The binder covered a patch of a bacterial MIP18 family-like domain-containing protein made up of an exposed helix, the strands beside it and the surrounding loops. This surface mixed acidic side chains with nonpolar methionines, leucines and prolines.

Target sequence: MTTEKQGAGSNPRVLDALRQVVDPELGINIVDLGLVYDSDVRDGLVHVRMTMTTPACPMEELLMEMVHSAILRELPEARSVDVDLVWDPAWNPEMMSPAAKAQLGRT

The binder was an antibody Fv, which began as: VH: QVQLVQSGAEVKKPGASVKVSCKASGYTFTPDYMHWVRQAPGQGLEWMGRIDLKYGTTKYAPRLQDRVTMTRDTSTSTVYMELSSLRSEDTAVYYCARKPFTPGPPDYHALYWGQGTTVTVSS VL: DVVMTQSPLSLPVTLGQPASISCKSSQSWMSEYSGLGFNWFQQRPGQSPRRLIYKISIRASGVPDRFSGSGSGTDFTLKISRVEAEDVGVYYCMQSVQSPYTFGQGTRLEIK

Predicted starting complex, target first:
């Protein structure tokens, strides 16, 4: 069964690295939260498009640093990592995985 | 060889404004944040805020947010910090500081600081 | 705001002896990744600050291995195993876990 991924592109190794990044407020990884819109690797350049649940997040820089660290740990061959924080489309809760929705909706 | 070069010392009167520049030079890194930190004479360090070099978005310390404005000019690789309604307690050395996020030579885990800009507010 | 409290604020040390500086945060963070936002800085007399330690315990490039960092929760420590004359200066802890980012008050290390 083919699983459709969101965004214009996705890279399995980058997504696996990003599943290790847990939102420090919600306790759910950023992939399951639906925060990662695009992930691409070309010629050692890693490019990620992602968002936050709110523009007012006080932990934005920490999350960005966690993302960079996770990518470099998983892809040590990367020559650069470029993480774009974007607001279009705006995040909404329907972007979460079924597991993440269950976790937040049930507790 | 990342270098941050700041504008020269300034003497201002209470109620005036000051605008300090910070020019980055060296090889290109991926966009990251430029922070501003100040240090009053004989005192510790106070974080003022930061600007995202790529998008120009800012976050300011709540104590200063009504008086501080940070901007950048990507064509000249220069960041500006403007502080208005100056008071004597704003007398300090003002530093810009850059923390790169990506690997590469030289050490990207180092935080690069400007040389500091002394702003003196006297009546 | 997260308050970072250093002790001692003044630290006279004999050359060659160890030194230890404590930093306590007013808040703990739930994530094991919060250590990414914990730093130690050194400011030598007349110089801009420089980062010594990031991620609680990782030495920045060019920092001698006599410097070490440790800690968890709200309690963090910077240690210098053998103080040298070049270590004179003020040491700051800093959190960049959440804005506004905050520094400790500073610890002035002097050779007695």
């Amino acid at each position: 069964m083919t699983t459709e991924k969101q965004g214009a592109g996705s890279n399995p190794r980058v997504l696996d690295a990003l599943r290790q990044v847990v939102d420090p407020e919600l306790g759910i990884n950023i992939v399951d939260l639906g925060l990662v819109y695009d992930s691409d690797v070309r010629d050692g350049l890693v490019h990620v498009r992602m968002t936050m649940t709110t523009p007012a997040c006080p932990m934005e820089e920490l999350l960005m640093e966690m993302v960079h660290s996770a990518i470099l740990r998983e892809l040590p061959e990367a020559r650069s990592v470029d993480v774009d924080l974007v607001w279009d489309p705006a995040w909404n809760p329907e972007m979460m995985s079924p597991a993440a929705k269950a976790q937040l909706g049930r507790t | 060889q990342v270098q941050l070069v700041q504008s020269g010392a300034e003497v201002k009167k209470p109620g005036a404004s000051v605008k300090v520049s910070c020019k980055a030079s060296g090889y290109t890194f991926t966009p990251d944040y430029m922070h501003w930190v100040r240090q009053a004479p004989g005192q510790g360090l106070e974080w003022m805020g930061r600007i995202d070099l790529k998008y120009g978005t800012t976050k300011y310390a709540p104590r200063l947010q009504d008086r501080v404005t940070m901007t950048r000019d990507t064509s000249t690789s220069t960041v500006y910090m403007e502080l208005s309604s100056l008071r004597s307690e704003d007398t300090a050395v003002y530093y810009c500081a850059r923390k790169p996020f990506t690997p590469g030579p030289p050490d990207y885990h180092a935080l690069y600081w400007g040389q500091g800009t002394t702003v003196t507010v006297s009546s | 705001d997260v308050v970072m409290t250093q002790s001692p604020l003044s630290l006279p040390v004999t050359l060659g002896q160890p030194a230890s500086i404590s930093c306590k945060s007013s808040q703990s963070w739930m994530s094991e990744y919060s250590g990414l936002g914990f730093n130690w800085f050194q400011q030598r007399p007349g110089q801009s600050p420089r980062r010594l330690i990031y991620k609680i315990s990782i030495r920045a490039s060019g920092v001698p291995d006599r410097f070490s960092g440790s800690g968890s929760g709200t309690d963090f420590t910077l240690k210098i195993s053998r103080v040298e004359a070049e270590d004179v200066g003020v040491y700051y802890c800093m959190q960049s876990v959440q804005s506004p980012y905050t520094f400790g008050q500073g610890t002035r290390l002097e050779i007695k």

All structures and binding effects described here were predicted by computation, and none was measured in an experiment. Binder residues are marked HC for the heavy chain or LC for the light chain, and unmarked residues belong to the target. Numbering is sequential along each chain.

In the starting model, the HC loops met Glu60, Glu61 and Glu65 on the target helix and reached Asp82 and Asp84 on a neighbouring strand. The LC lay mainly over the more nonpolar Pro58, Met59, Leu62 and Met66. Each mutant was compared with the parent sequence, meaning the best design at that point.

The first mutant carried HC Y33R in CDR-H1, where the tyrosine had hydrogen-bonded to Glu60 and rested against Glu61. The predicted effect on binding was an increase. The pose shifted, and the arginine formed salt bridges with Glu60 and Glu61 while lying against Met64. HC Tyr55 also reached Val86, and HC Tyr108 reached His68. A long, positive side chain probably suited the adjacent carboxylates better than a neutral ring, and it may have helped that HC Asp52 no longer sat near the like charge of Glu60. This mutant became the parent sequence.

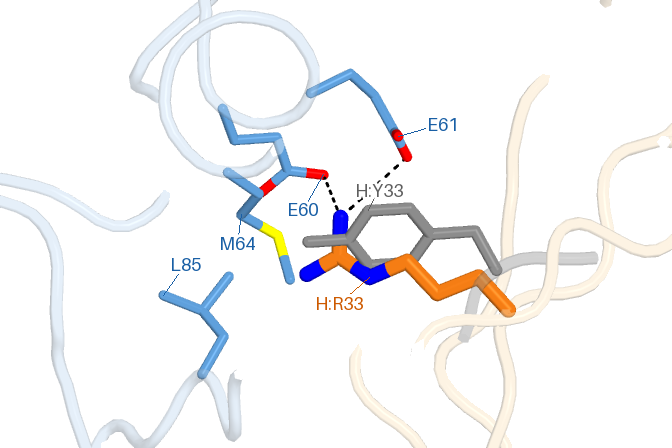
HC Y33R near Glu60, Glu61, Met64 and Leu85, with the old binder laid onto the new pose, the old side chain gray, the new one orange and target residues blue. Only one of the repeated predictions is pictured each time, with dashes for its possible hydrogen bonds; some don't hold up in repeat predictions, and the text doesn't count them.

LC K55Y/Q98L altered a CDR-L2 lysine that only grazed Ser69 and a CDR-L3 glutamine that lay against Pro58 and Met59. Introducing the pair greatly decreased predicted affinity. The binder could not be placed on the target with confidence, so there were no contacts to explain the loss, and neither change could be blamed individually. The parent sequence was kept.

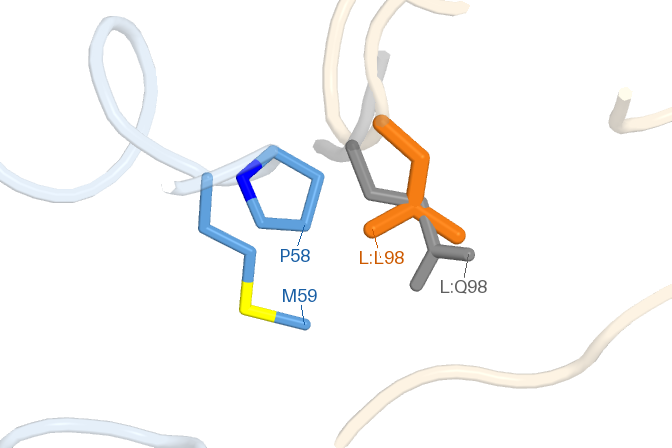
LC Q98L, shown with Pro58 and Met59.

HC K99R exchanged one positive residue for another in CDR-H3, where the lysine had formed salt bridges with Glu61 and Glu65. As a variant of the parent sequence, it was predicted to be about equally effective. The arginine made no lasting contact with the target, and HC Tyr55 lost its hydrogen bond to Asp84. This suggested that the lysine's salt bridges had contributed little overall. The change was not carried forward.

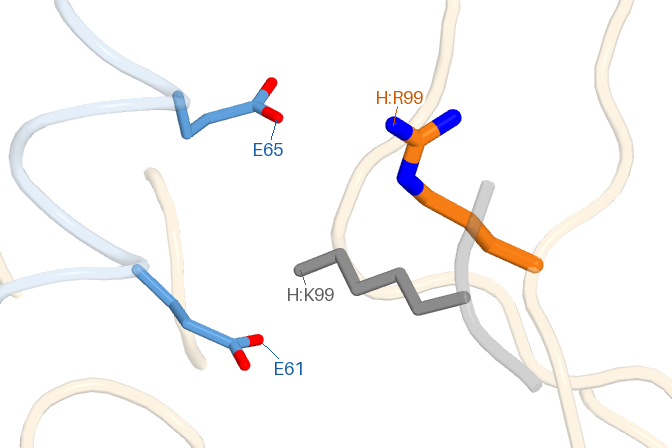
HC K99R, shown with Glu61 and Glu65.

HC R33N put a short, neutral amide in place of the arginine that paired with Glu60 and Glu61 and touched Met64. This mutant ended up binding worse in the model. The asparagine managed only a hydrogen bond to Glu60, so polarity alone seemed a poor substitute for charge and reach. HC Arg33 stayed.

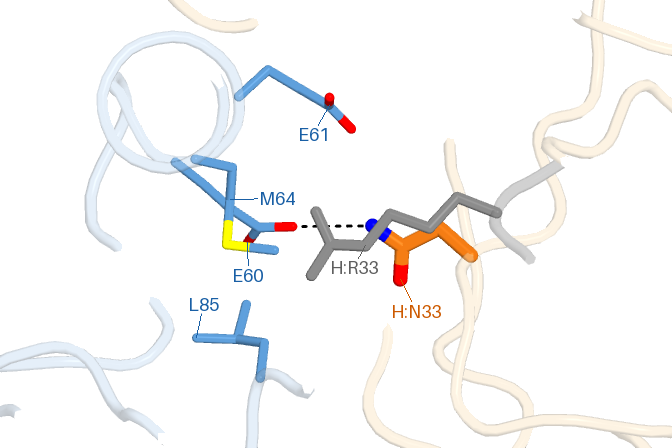
HC R33N, shown with Glu60, Glu61, Met64 and Leu85.

HC F101G removed a CDR-H3 aromatic ring that, in the parent sequence, rested on Met64. Once the change was made, the binder was predicted to hold the target more tightly. The glycine had no steady contact of its own, but HC His109 gained a hydrogen bond to Glu65, and LC Lys55 gained a salt bridge to Glu65 and a hydrogen bond to Ser69. Less bulk, or a more flexible backbone, probably let these other residues settle against the helix. HC Y33R/F101G became the parent sequence.

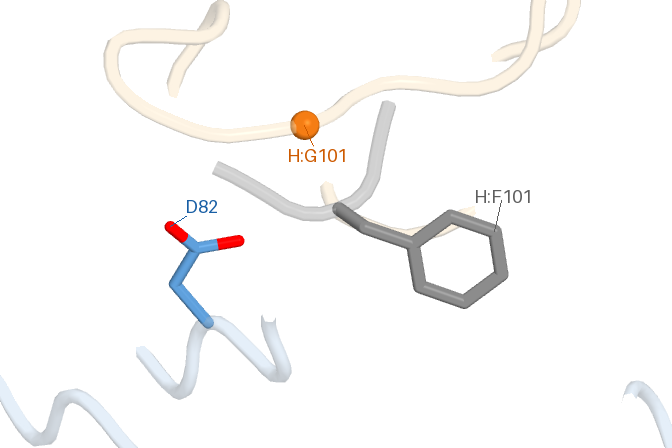
HC F101G near Asp82, with the old binder laid onto the new pose.

HC R33F placed a nonpolar ring where the arginine now paired with Glu61 and leaned on Met64. As far as predicted binding went, it was severely detrimental. The phenylalanine lay against Glu61 with no charge to offer it. Although LC Tyr101 gained a hydrogen bond to Glu61, the links from HC His109 to Glu65 and from LC Lys55 to Glu65 and Ser69 disappeared. The arginine, which was retained, apparently helped to seat the binder along the helix.

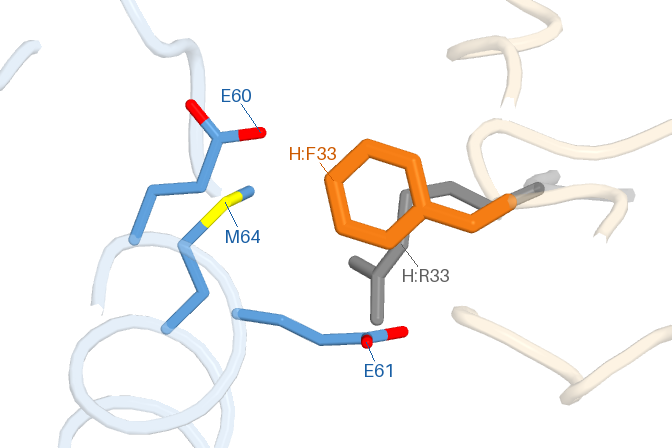
HC R33F near Glu60, Glu61 and Met64, with the old binder superimposed on the new pose.

HC G101R/Y108F changed the CDR-H3 glycine, which had no regular partner on the target, and a tyrosine in the same loop that touched His68. The computed effect on binding was a decrease. In a shifted pose, HC Arg101 formed a salt bridge with Asp82 and HC Phe108 still touched His68. However, LC Tyr33 left Pro24 and Leu62, and LC Lys55 lost its salt bridge to Glu65. Renewed bulk at HC position 101 may have displaced the light chain, but its effect could not be separated from that of the missing hydroxyl. Neither change was kept.

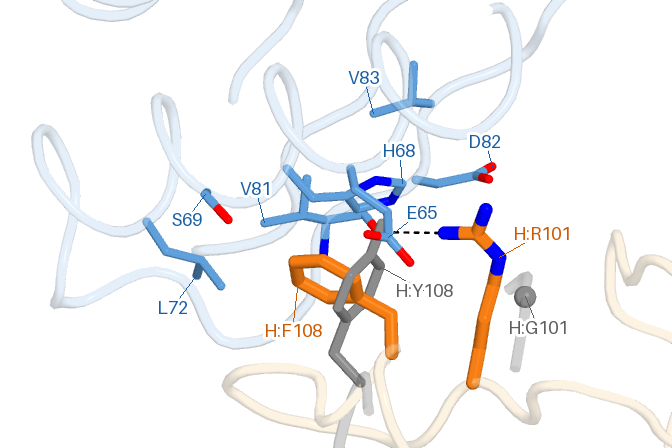
HC G101R/Y108F near Glu65, His68, Ser69, Leu72, Val81, Asp82 and Val83, with the old binder laid onto the new pose.

HC Y55F removed the hydroxyl from a CDR-H2 tyrosine that lay against Val86 and Trp87. Introducing it lowered the expected affinity. The phenylalanine touched Asp84 and Val86 but no longer Trp87, while HC Tyr108 picked up a contact with Glu65. The hydroxyl may have helped to position the ring, or made it a better neighbour for an acidic strand. The tyrosine was kept.

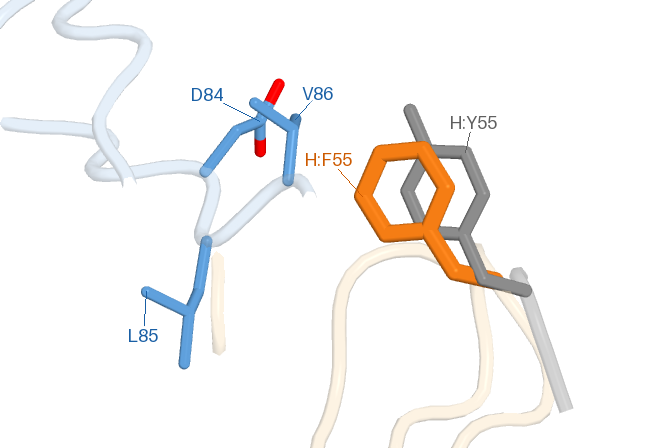
HC Y55F near Asp84, Leu85 and Val86, with the old binder overlaid on the new pose.

HC R50L replaced a CDR-H2 arginine that formed a salt bridge with Glu60. Relative to the parent sequence, this mutant was modelled as a much weaker binder. The leucine touched Ala56 instead, and the pose moved. HC Arg33 lost its hold on Glu61 and Met64, and HC Lys59 lost its hydrogen bond to the Cys57 backbone. New packing, including HC Pro103 against Met64 and Glu65, evidently did not compensate. HC Arg50 seemed to anchor the heavy chain at the acidic start of the helix, and it stayed.

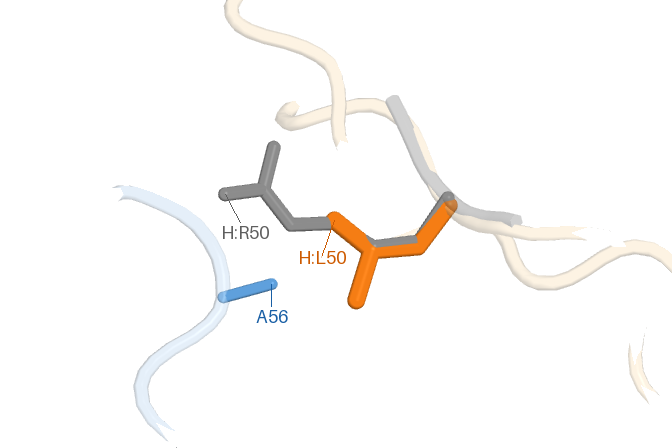
HC R50L near Ala56, with the old binder laid onto the new pose.

HC R33F/LC Y101F changed the arginine that paired with Glu61 and touched Met64, together with a CDR-L3 tyrosine that also lay against Glu61. With this pair, the binder ended up far worse in predicted binding, and both changes were dropped. No reliable pose emerged to explain the result. HC R33F had already been very damaging alone, so this mutant said little about the LC change.

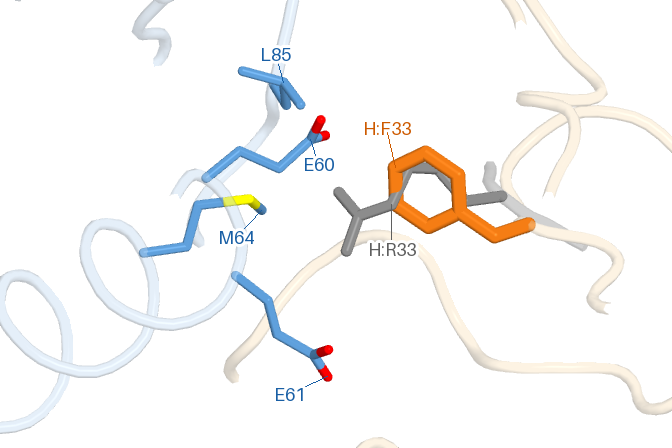
HC R33F, shown with Glu60, Glu61, Met64 and Leu85.

LC E32R reversed the charge of a CDR-L1 residue that just brushed Met66. With the change in place, the binder was predicted to hold the target more loosely. The arginine found no stable partner, while HC His109 lost its hydrogen bond to Glu65 and LC Lys55 lost its links to Glu65 and Ser69. The contacts did not reveal why the effect spread, but extra positive charge was evidently not enough in itself on this acidic target. The parent sequence stood.

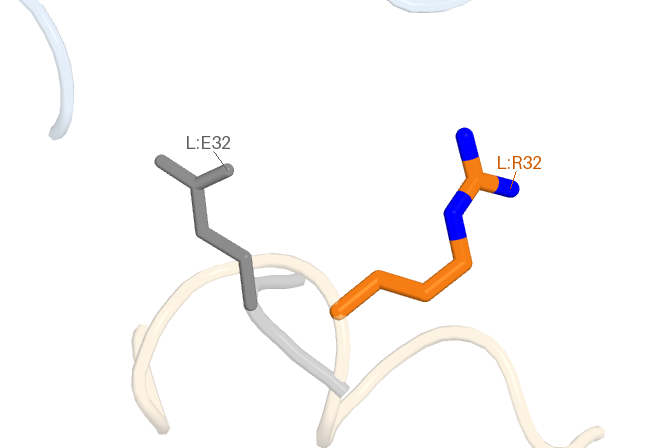
LC E32R, with the old binder laid onto the new pose and no target residue near enough to draw.

HC K59G/T102S removed a CDR-H2 lysine that paired with Glu60 and hydrogen-bonded to the Cys57 backbone, and trimmed a CDR-H3 threonine that rested on Asp82. For predicted binding, the combination was strongly beneficial. HC Gly59 made no steady contact, but HC Ser102 touched His47 and hydrogen-bonded to Asp82 and Asp84, with a backbone hydrogen bond to Asp84 as well. HC Thr57 reached Pro55, HC Tyr108 reached Asp82, and LC Lys55 hydrogen-bonded to His68. The smaller residues plausibly let both loops fit more closely, although this mutant alone could not divide the credit. HC Y33R/K59G/F101G/T102S became the parent sequence.

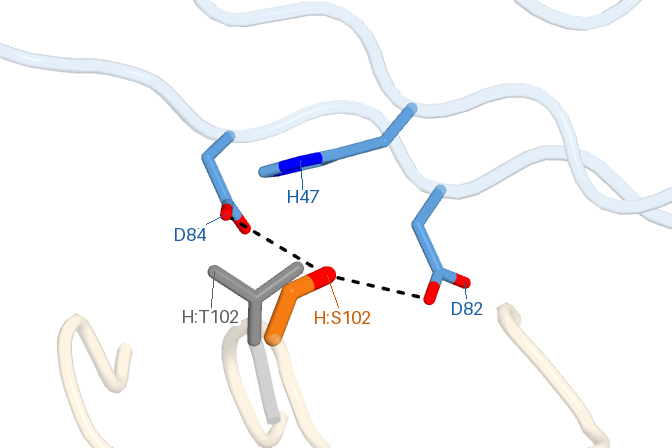
HC T102S, shown with His47, Asp82 and Asp84.

HC K99R was then made in this background, where the lysine had no consistent contact with the target. The modelled effect on binding was a decrease. The arginine formed a salt bridge with Asp82 and a hydrogen bond to the Val83 backbone. Meanwhile, HC Pro31 parted from Asp84, HC Ser102 parted from His47, and HC Asp52 lost its hydrogen bond to Trp87. A change that had earlier been neutral now seemed to disturb the closer fit along the strands, and the lysine was kept.

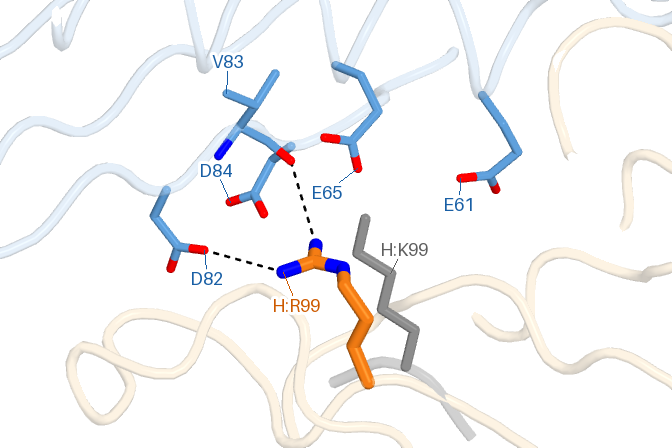
HC K99R, shown with Glu61, Glu65, Asp82, Val83 and Asp84.

HC G59K returned lysine to a site where glycine had no steady contact, leaving HC Ser102 in place. Introducing it decreased predicted affinity. The lysine regained its bonds to Glu60 and the Cys57 backbone, and other gains included a salt bridge from HC Lys99 to Glu61. Yet HC Thr57 came away from Pro55, and LC Tyr33 from Pro24 and Leu62. This reversal isolated a contribution from HC Gly59, perhaps because the packing it allowed was worth more than the salt bridges. The glycine stayed.

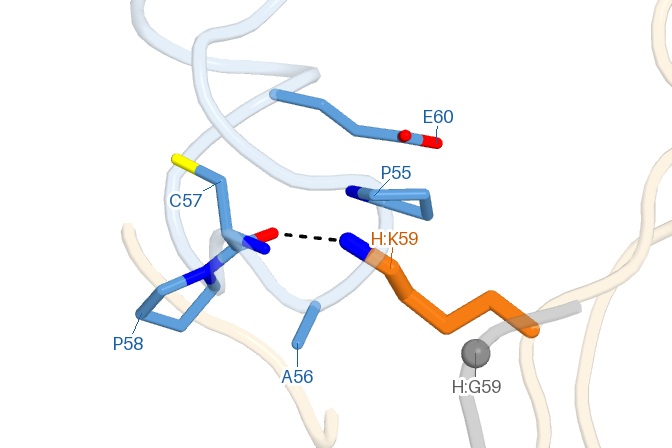
HC G59K, shown with Pro55, Ala56, Cys57, Pro58 and Glu60.

HC G101L added a branched, nonpolar side chain where the glycine only skimmed Asp84. As far as computed binding went, it was highly detrimental, and it was not kept. The leucine scarcely reached Asp82, while HC Pro31 lost contact with Asp84, HC Arg33 left Met64, and HC Asp52 lost its hydrogen bond to Trp87. Together with the phenylalanine and arginine results, this suggested that the position needed to be small or flexible.

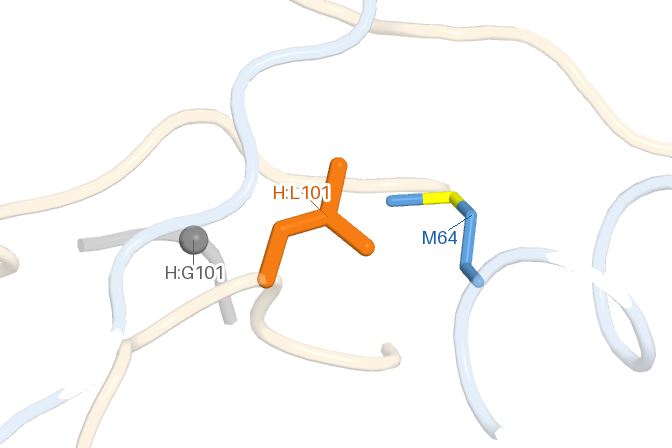
HC G101L near Met64, with the old binder superimposed on the new pose.

The best design overall was HC Y33R/K59G/F101G/T102S with an unchanged LC. It was predicted to bind far better than the starting design, and its interface was modelled with confidence.

Final sequence: VH: QVQLVQSGAEVKKPGASVKVSCKASGYTFTPDRMHWVRQAPGQGLEWMGRIDLKYGTTGYAPRLQDRVTMTRDTSTSTVYMELSSLRSEDTAVYYCARKPGSPGPPDYHALYWGQGTTVTVSS VL: DVVMTQSPLSLPVTLGQPASISCKSSQSWMSEYSGLGFNWFQQRPGQSPRRLIYKISIRASGVPDRFSGSGSGTDFTLKISRVEAEDVGVYYCMQSVQSPYTFGQGTRLEIK

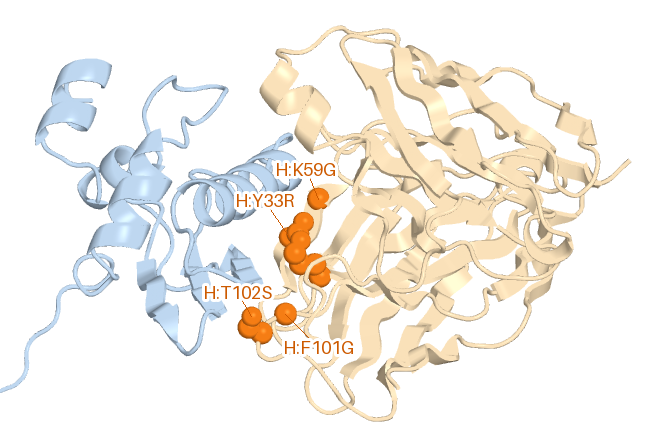
The whole final complex, with the target pale blue, the binder pale orange and the side chains that differ from the start as orange spheres.

The predictions favored long, positive side chains at the acidic start of the helix, with HC Arg33 meeting Glu60 and Glu61 and HC Arg50 meeting Glu60. They also favored glycine at HC positions 59 and 101, apparently to let other residues fit, and tyrosine over phenylalanine at HC position 55, beside Val86, Trp87 and Asp88. A small hydrogen-bond donor, HC Ser102, appeared to suit Asp82 and Asp84, although it was introduced only as part of a pair.

Farther along the helix, the best model placed polar HC His109 and LC Lys55 at Glu65 and His68, with the ring of HC Tyr108 against His68, Asp82 and Val83. LC Tyr33 and LC Leu36 covered the nonpolar Leu62 and Met66, while LC Gln98, LC Ser99 and LC Tyr101 met Met59, Pro58 and Glu61, respectively. None of these was changed alone, so their individual needs remained uncertain.

The predictions disfavored neutral replacements for either anchoring arginine, bulk at HC position 101, the LC K55Y/Q98L pair, and arginine at LC position 32 or, in the final background, HC position 99. A new salt bridge was not enough to improve predicted binding when it came at the cost of the fit across the rest of the interface.